The target is a transglycosylase SLT domain-containing protein from Aestuariivirga, possibly one domain of it: MAPAQGVPTWFALRIAHVESNYNAHMRGSAGEYGVFQMKCATAKDIGFRGNCGALLDARTNIQWGLRHLAIAIGKSGGNLRLAASKHNGGLGRRTVVASYVAKVF

The starting design is an 83-residue minibinder: MSLEEMIIFFAEMISKLNKAGKGPASPKTKAAIQKWARNLIKARPGHAKEIRKLIKQLEKHKGNAKKVKKAFKKIIEIALEPQ

The site on the target has a nonpolar patch formed by Ala12, Leu13, Tyr22, Phe36, Ile62 and Leu66, with polar residues such as Arg14, His17, Asn21 and Arg59 nearby. The binder lays helix 1 across the patch, while helix 4 meets the target's Leu13, His17 and Tyr22. Every structure and outcome here is a computed prediction, not a laboratory measurement.

Does predicted binding rise after K73L? Yes, it rises sharply. In binder helix 4, Lys73 only grazes the target's Asn21, whereas leucine rests against both Asn21 and Tyr22. A compact nonpolar side chain probably suits the neighborhood of the tyrosine ring better than a flexible, charged one. This mutant becomes the best design so far, and K73L is carried forward.

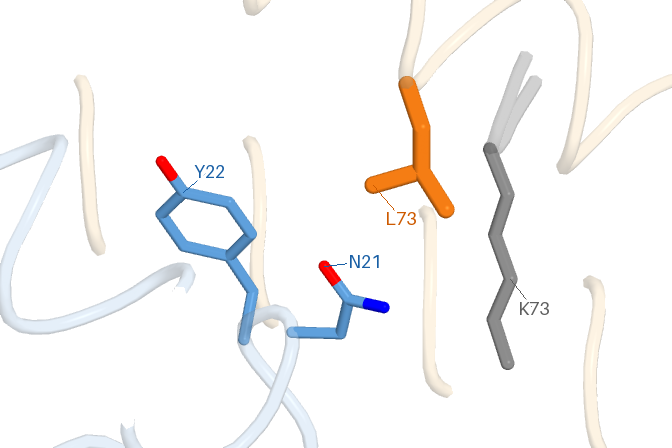
K73L beside target Asn21 and Tyr22, with the old side chain in gray, the new one in orange and target residues in blue. The close-ups each come from a single predicted structure, whose polar contacts are dashed; the discussion ignores those that don't recur across predictions.

True or false: is the I7K mutant predicted to bind less tightly than the best design so far? True, far less tightly. Ile7, in binder helix 1, nestles among the target's Ala12, Leu13, Tyr22, Phe36, Ile62 and Leu66. With lysine there, the binder cannot be placed on the target with any certainty. The likely problem is the cost of burying a charge among nonpolar groups, so Ile7 stays.

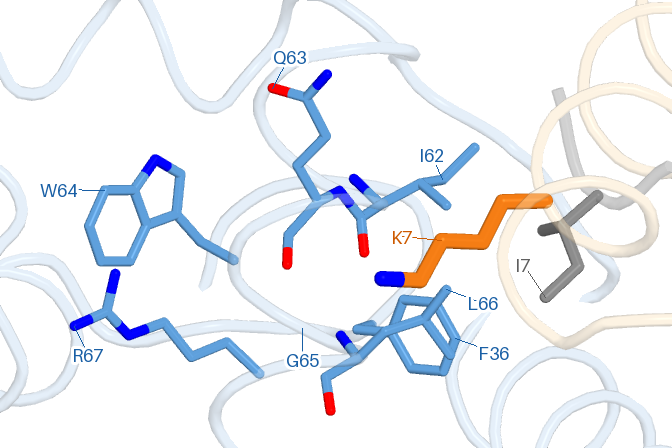
I7K laid onto the earlier design's pose, with target residues including Phe36, Ile62 and Leu66.

Would the binder be expected to bind better or worse after I7L? Better. Leucine gives up isoleucine's contact with target Ala12 but keeps Leu13, Tyr22, Phe36, Ile62 and Leu66. The two side chains are equal in size, but leucine branches farther from the backbone and generally favors a helix more. Either feature could help, though the contacts alone do not explain the gain. I7L is carried forward.

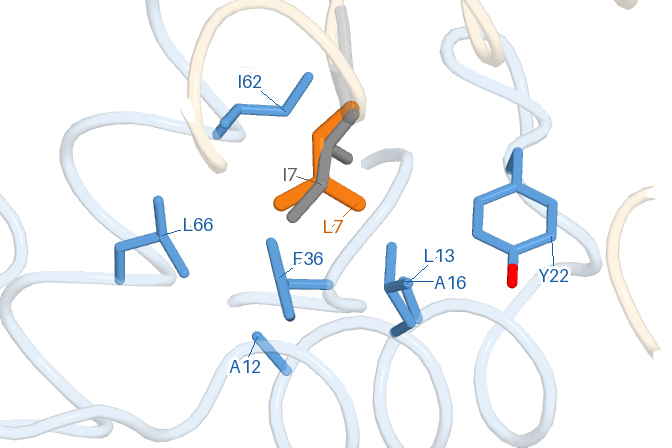
I7L among target Ala12, Leu13, Tyr22, Phe36, Ile62 and Leu66.

Does modelled binding rise after I14D? No, it falls steeply. Ile14, in binder helix 1, leans on the target's Tyr22, while aspartate merely brushes Asn21, Tyr22 and Asn23. Binder Leu73 also loses hold of Tyr22, and binder Glu4 no longer rests on target Gln63. A short, charged side chain seems a poor substitute for nonpolar cover beside the ring.

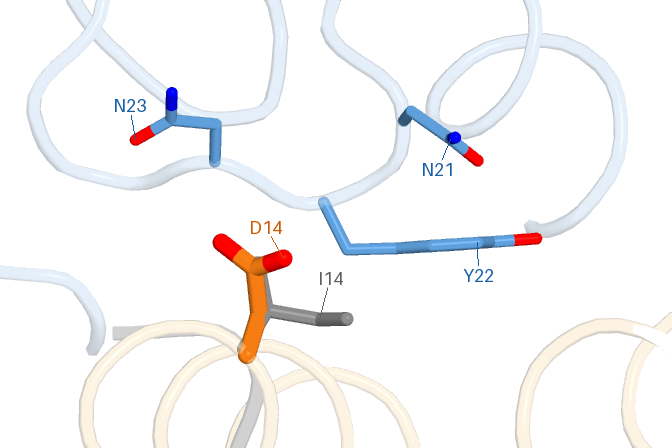
I14D near target Asn21, Tyr22 and Asn23.

True or false: is the I14N mutant expected to bind less tightly than the best design so far? True, it is. Like aspartate, asparagine makes only glancing contact with target Asn21, Tyr22 and Asn23. Binder Leu73 again parts from Tyr22, and the hydrogen bond from binder Ser15 to target His25 disappears. Since this neutral residue also hurts, though less severely, charge is probably only part of aspartate's problem.

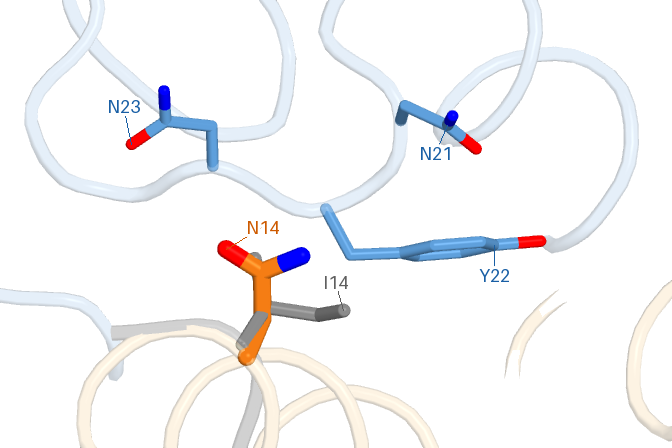
I14N near target Asn21, Tyr22 and Asn23.

Would predicted binding be better or worse after A11F? Much worse. Ala11, in binder helix 1, lightly touches the target's Tyr22, Val35, Ala58 and Ile62. Phenylalanine presses against Ala16, Tyr22, Val35 and Ile62, but binder Leu3 and Met6 lose target Leu13, and binder Leu7 loses target Tyr22. The ring may act as a wedge, making its own contacts at the expense of the rest of the helix. Ala11 is kept.

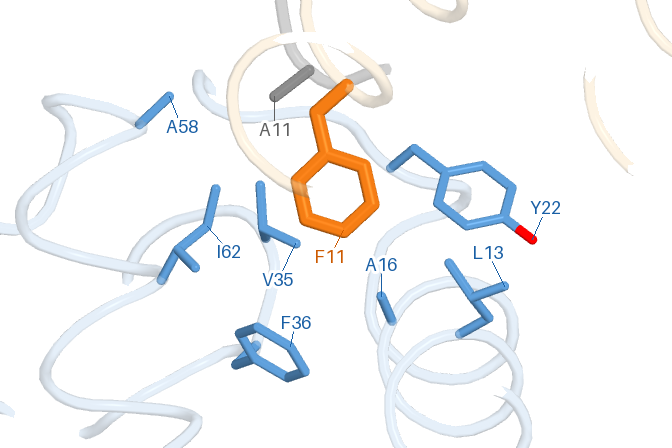
A11F with target residues including Ala16, Tyr22, Val35 and Ile62.

Does computed binding rise after F10M? No, it falls. Phe10, in binder helix 1, lies against the target's Leu13 and Tyr22, and methionine reaches the same partners. The mutation trades a flat, rigid ring for a flexible chain, but the contacts do not reveal why the mutant fares worse. Phe10 stays.

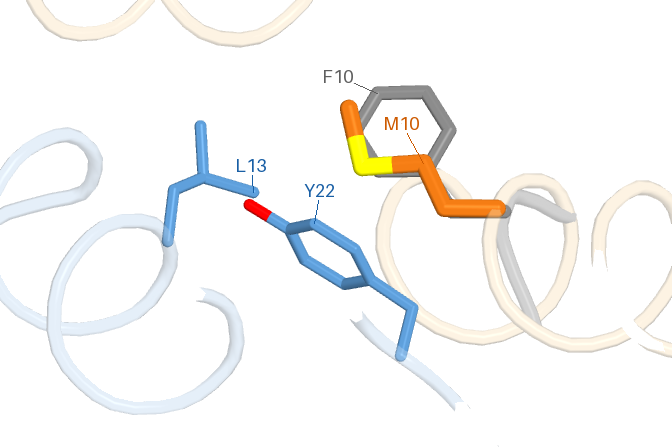
F10M beside target Leu13 and Tyr22.

True or false: is the I14P mutant predicted to bind less tightly than the best design so far? True, and by a wide margin. Isoleucine's contact with target Tyr22 is gone, and proline finds no lasting partner. Binder Leu3, Ser15 and Leu73 lose their contacts with target Leu13, His25 and Tyr22, respectively, although binder Met6 gains target Thr9 and binder Glu12 gains target Ala58. Proline cannot donate a backbone hydrogen bond, so it may distort helix 1 as well as uncover the tyrosine. Ile14 is retained.

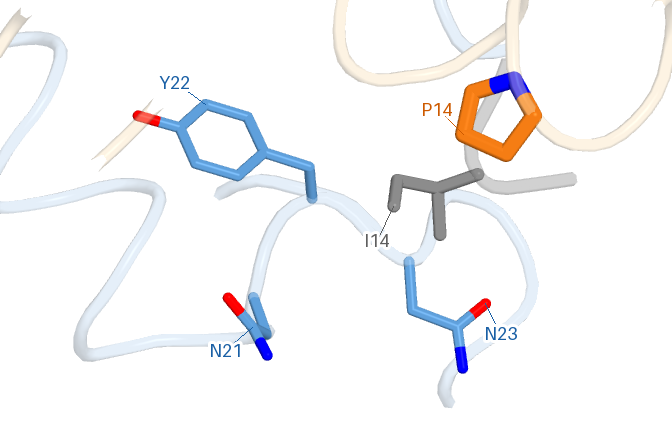
I14P near target Asn21, Tyr22 and Asn23.

Would the binder bind better or worse after F10N? Neither; it is predicted to bind similarly. Asparagine stays against target Tyr22 but lacks phenylalanine's contact with Leu13. Binder Glu77 picks up target His17, while binder Leu3, Glu4 and Ser15 lose contacts with target Leu13, Gln63 and His25, respectively. These changes do not explain why asparagine is tolerated when methionine is not, but a ring is apparently not essential here. The best design so far keeps Phe10.

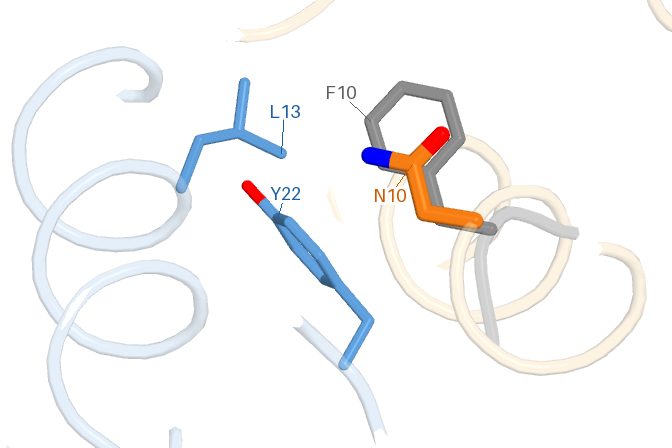
F10N beside target Leu13 and Tyr22.

Does predicted binding rise after E77F? No, it stays about flat. Glu77, in binder helix 4, skims the target's His17, and phenylalanine instead skims Arg14. Neither engages the target closely, which may be why such a large change in chemistry matters so little. The mutation is not kept.

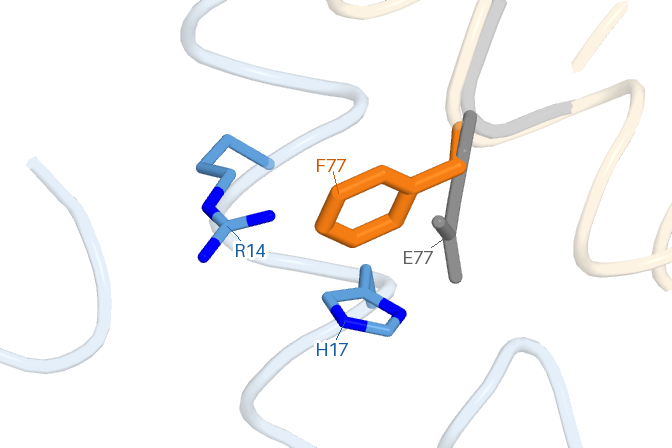
E77F near target Arg14 and His17.

True or false: is the L7N mutant expected to bind less tightly than the best design so far? True, much less tightly. Binder Leu7 fits among target Leu13, Tyr22, Phe36, Ile62 and Leu66, and with asparagine no reliable bound arrangement emerges. Asparagine is uncharged, but it is smaller and polar, so it probably leaves this patch poorly filled and its own amide short of hydrogen-bond partners.

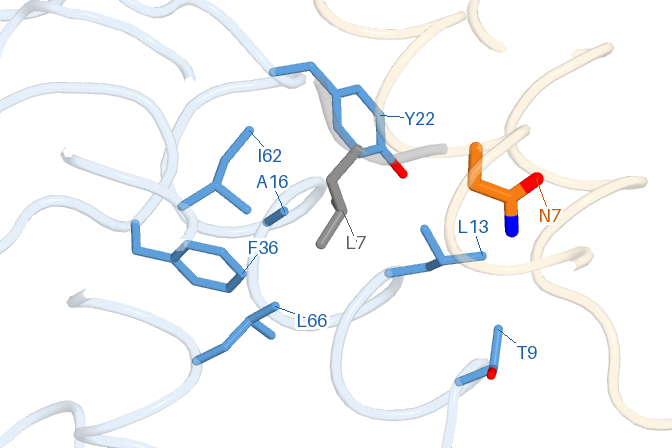
L7N laid onto the earlier design's pose, with target Leu13, Tyr22, Phe36, Ile62 and Leu66.

Would modelled binding be better or worse after Q34E? Neither; it should be similar. Position 34 lies in binder helix 2, where neither glutamine nor glutamate makes persistent contact with the target. The added negative charge is presumably too far from the interface to matter, and Gln34 remains.

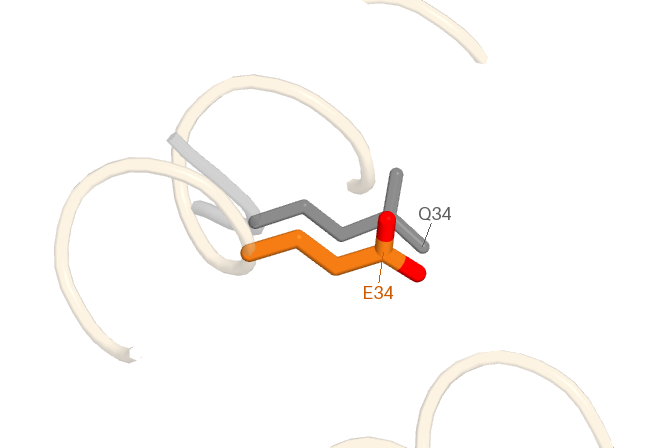
Q34E, with no target residue close enough to be drawn.

Does computed binding rise after L3Q? No, it is roughly unchanged. Leu3, near the start of binder helix 1, touches target Thr9, Ala12, Leu13 and Leu66. Glutamine keeps Thr9 and Leu66, and forms hydrogen bonds to Thr9 and the backbone of target Val7. These polar interactions may offset the lost nonpolar contact. With no clear gain, Leu3 stays.

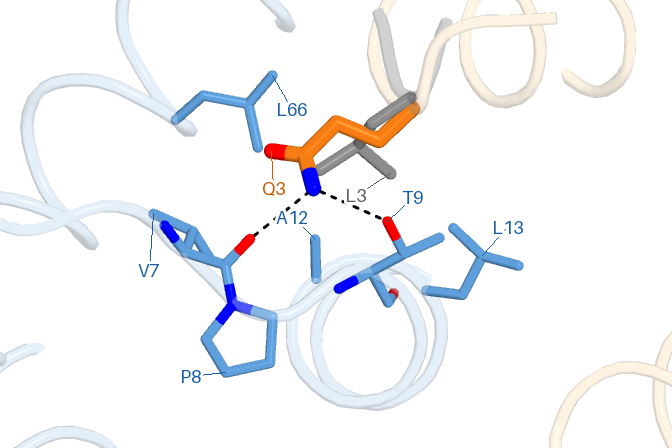
L3Q with target residues including Val7, Thr9, Ala12, Leu13 and Leu66.

True or false: is the L80E mutant predicted to bind less tightly than the best design so far? False; it is predicted to bind more tightly. Leu80, in binder helix 4, rests on target Leu13 and Arg14. Glutamate preserves those contacts, reaches His17, and adds a salt bridge to Arg14 and hydrogen bonds to His17 and Tyr22. Binder Glu77 and Pro82 also settle against target His17 and Trp10, respectively, while binder Leu3 loses target Leu13 and binder Leu73 loses target Tyr22. The carboxylate probably helps by satisfying polar groups that leucine cannot. L80E is carried forward.

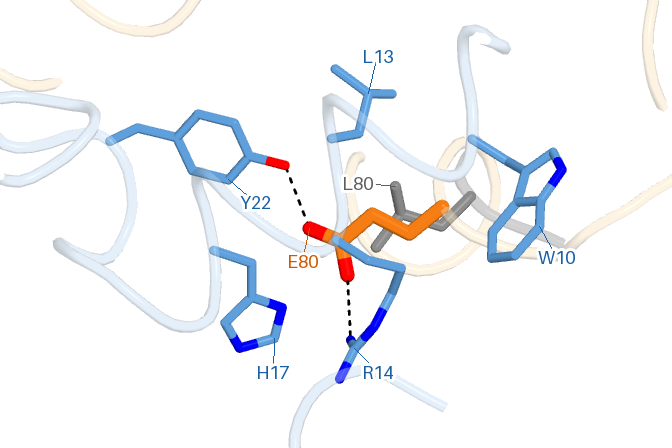
L80E with target Trp10, Leu13, Arg14, His17 and Tyr22.

Would the binder be expected to bind better or worse after L3F? Far worse. Leucine contacts target Thr9, Ala12 and Leu66; phenylalanine exchanges Leu66 for Leu13, and the binder shifts on the target. Binder Leu7 loses target Leu13 and Leu66, and binder Glu4 trades its hydrogen bond to target Gln63 for contact with Leu66. Binder Lys69 gains a hydrogen bond to target Asn21, and binder Ile76 meets target Leu13, evidently without making up the loss. The bulky ring may push helix 1 out of place, and Leu3 is retained.

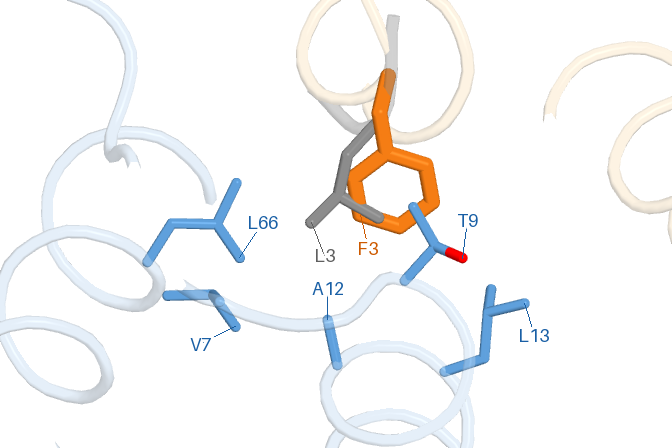
L3F with target Val7, Thr9, Ala12, Leu13 and Leu66.

Does predicted binding rise after L7K? No, it drops sharply. Where leucine sits among target Leu13, Tyr22, Phe36, Ile62 and Leu66, lysine again leaves the binder without a trustworthy placement. Even with Glu80 in helix 4, the binder seems unable to afford a charge against this nonpolar surface. Leu7 stays.

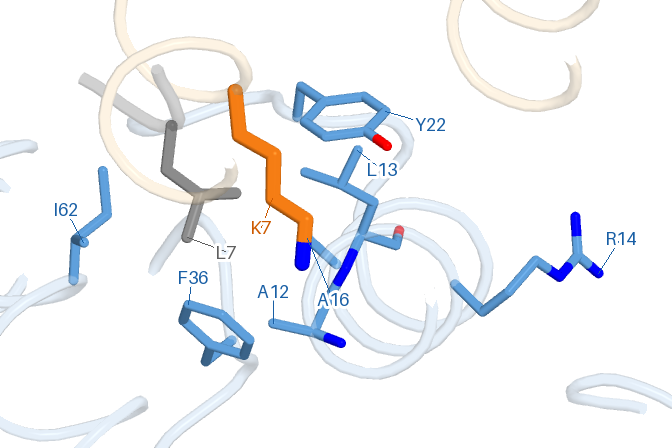
L7K laid onto the earlier design's pose, with target residues including Leu13, Tyr22, Phe36 and Ile62.

The best design overall combines K73L, I7L and L80E, has a confidently modelled interface, and is predicted to bind far better than the start: MSLEEMLIFFAEMISKLNKAGKGPASPKTKAAIQKWARNLIKARPGHAKEIRKLIKQLEKHKGNAKKVKKAFLKIIEIAEEPQ

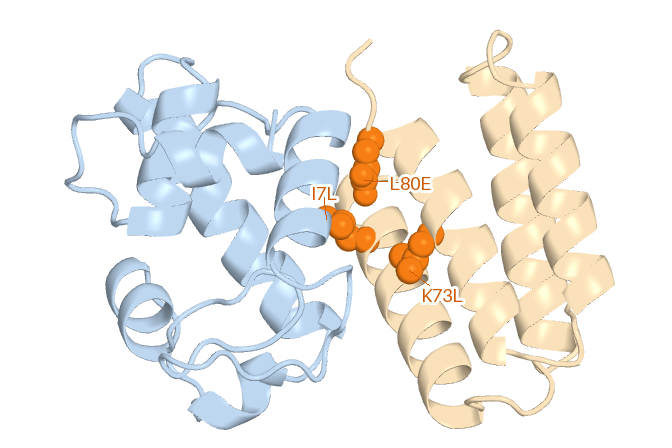
The whole final complex, with the target in pale blue, the binder in pale orange and side chains that differ from the start as orange spheres.

For this target, the predictions favor a nonpolar face on binder helix 1, anchored by position 7 against the target's Leu13, Tyr22, Phe36, Ile62 and Leu66. Leucine does best of the residues tried there. They also favor isoleucine at binder position 14, against target Tyr22, and a small residue, alanine, at position 11. Binder position 3 accepts leucine or glutamine, and position 10 accepts phenylalanine or asparagine. On helix 4, they favor leucine over lysine at position 73, beside target Asn21, and glutamate at position 80, where it can pair with target Arg14, His17 and Tyr22.

The predictions argue against lysine or asparagine at binder position 7, short polar residues or proline at 14, methionine at 10, and a bulky ring at 3 or 11, where new contacts come at the expense of those made by binder Leu7.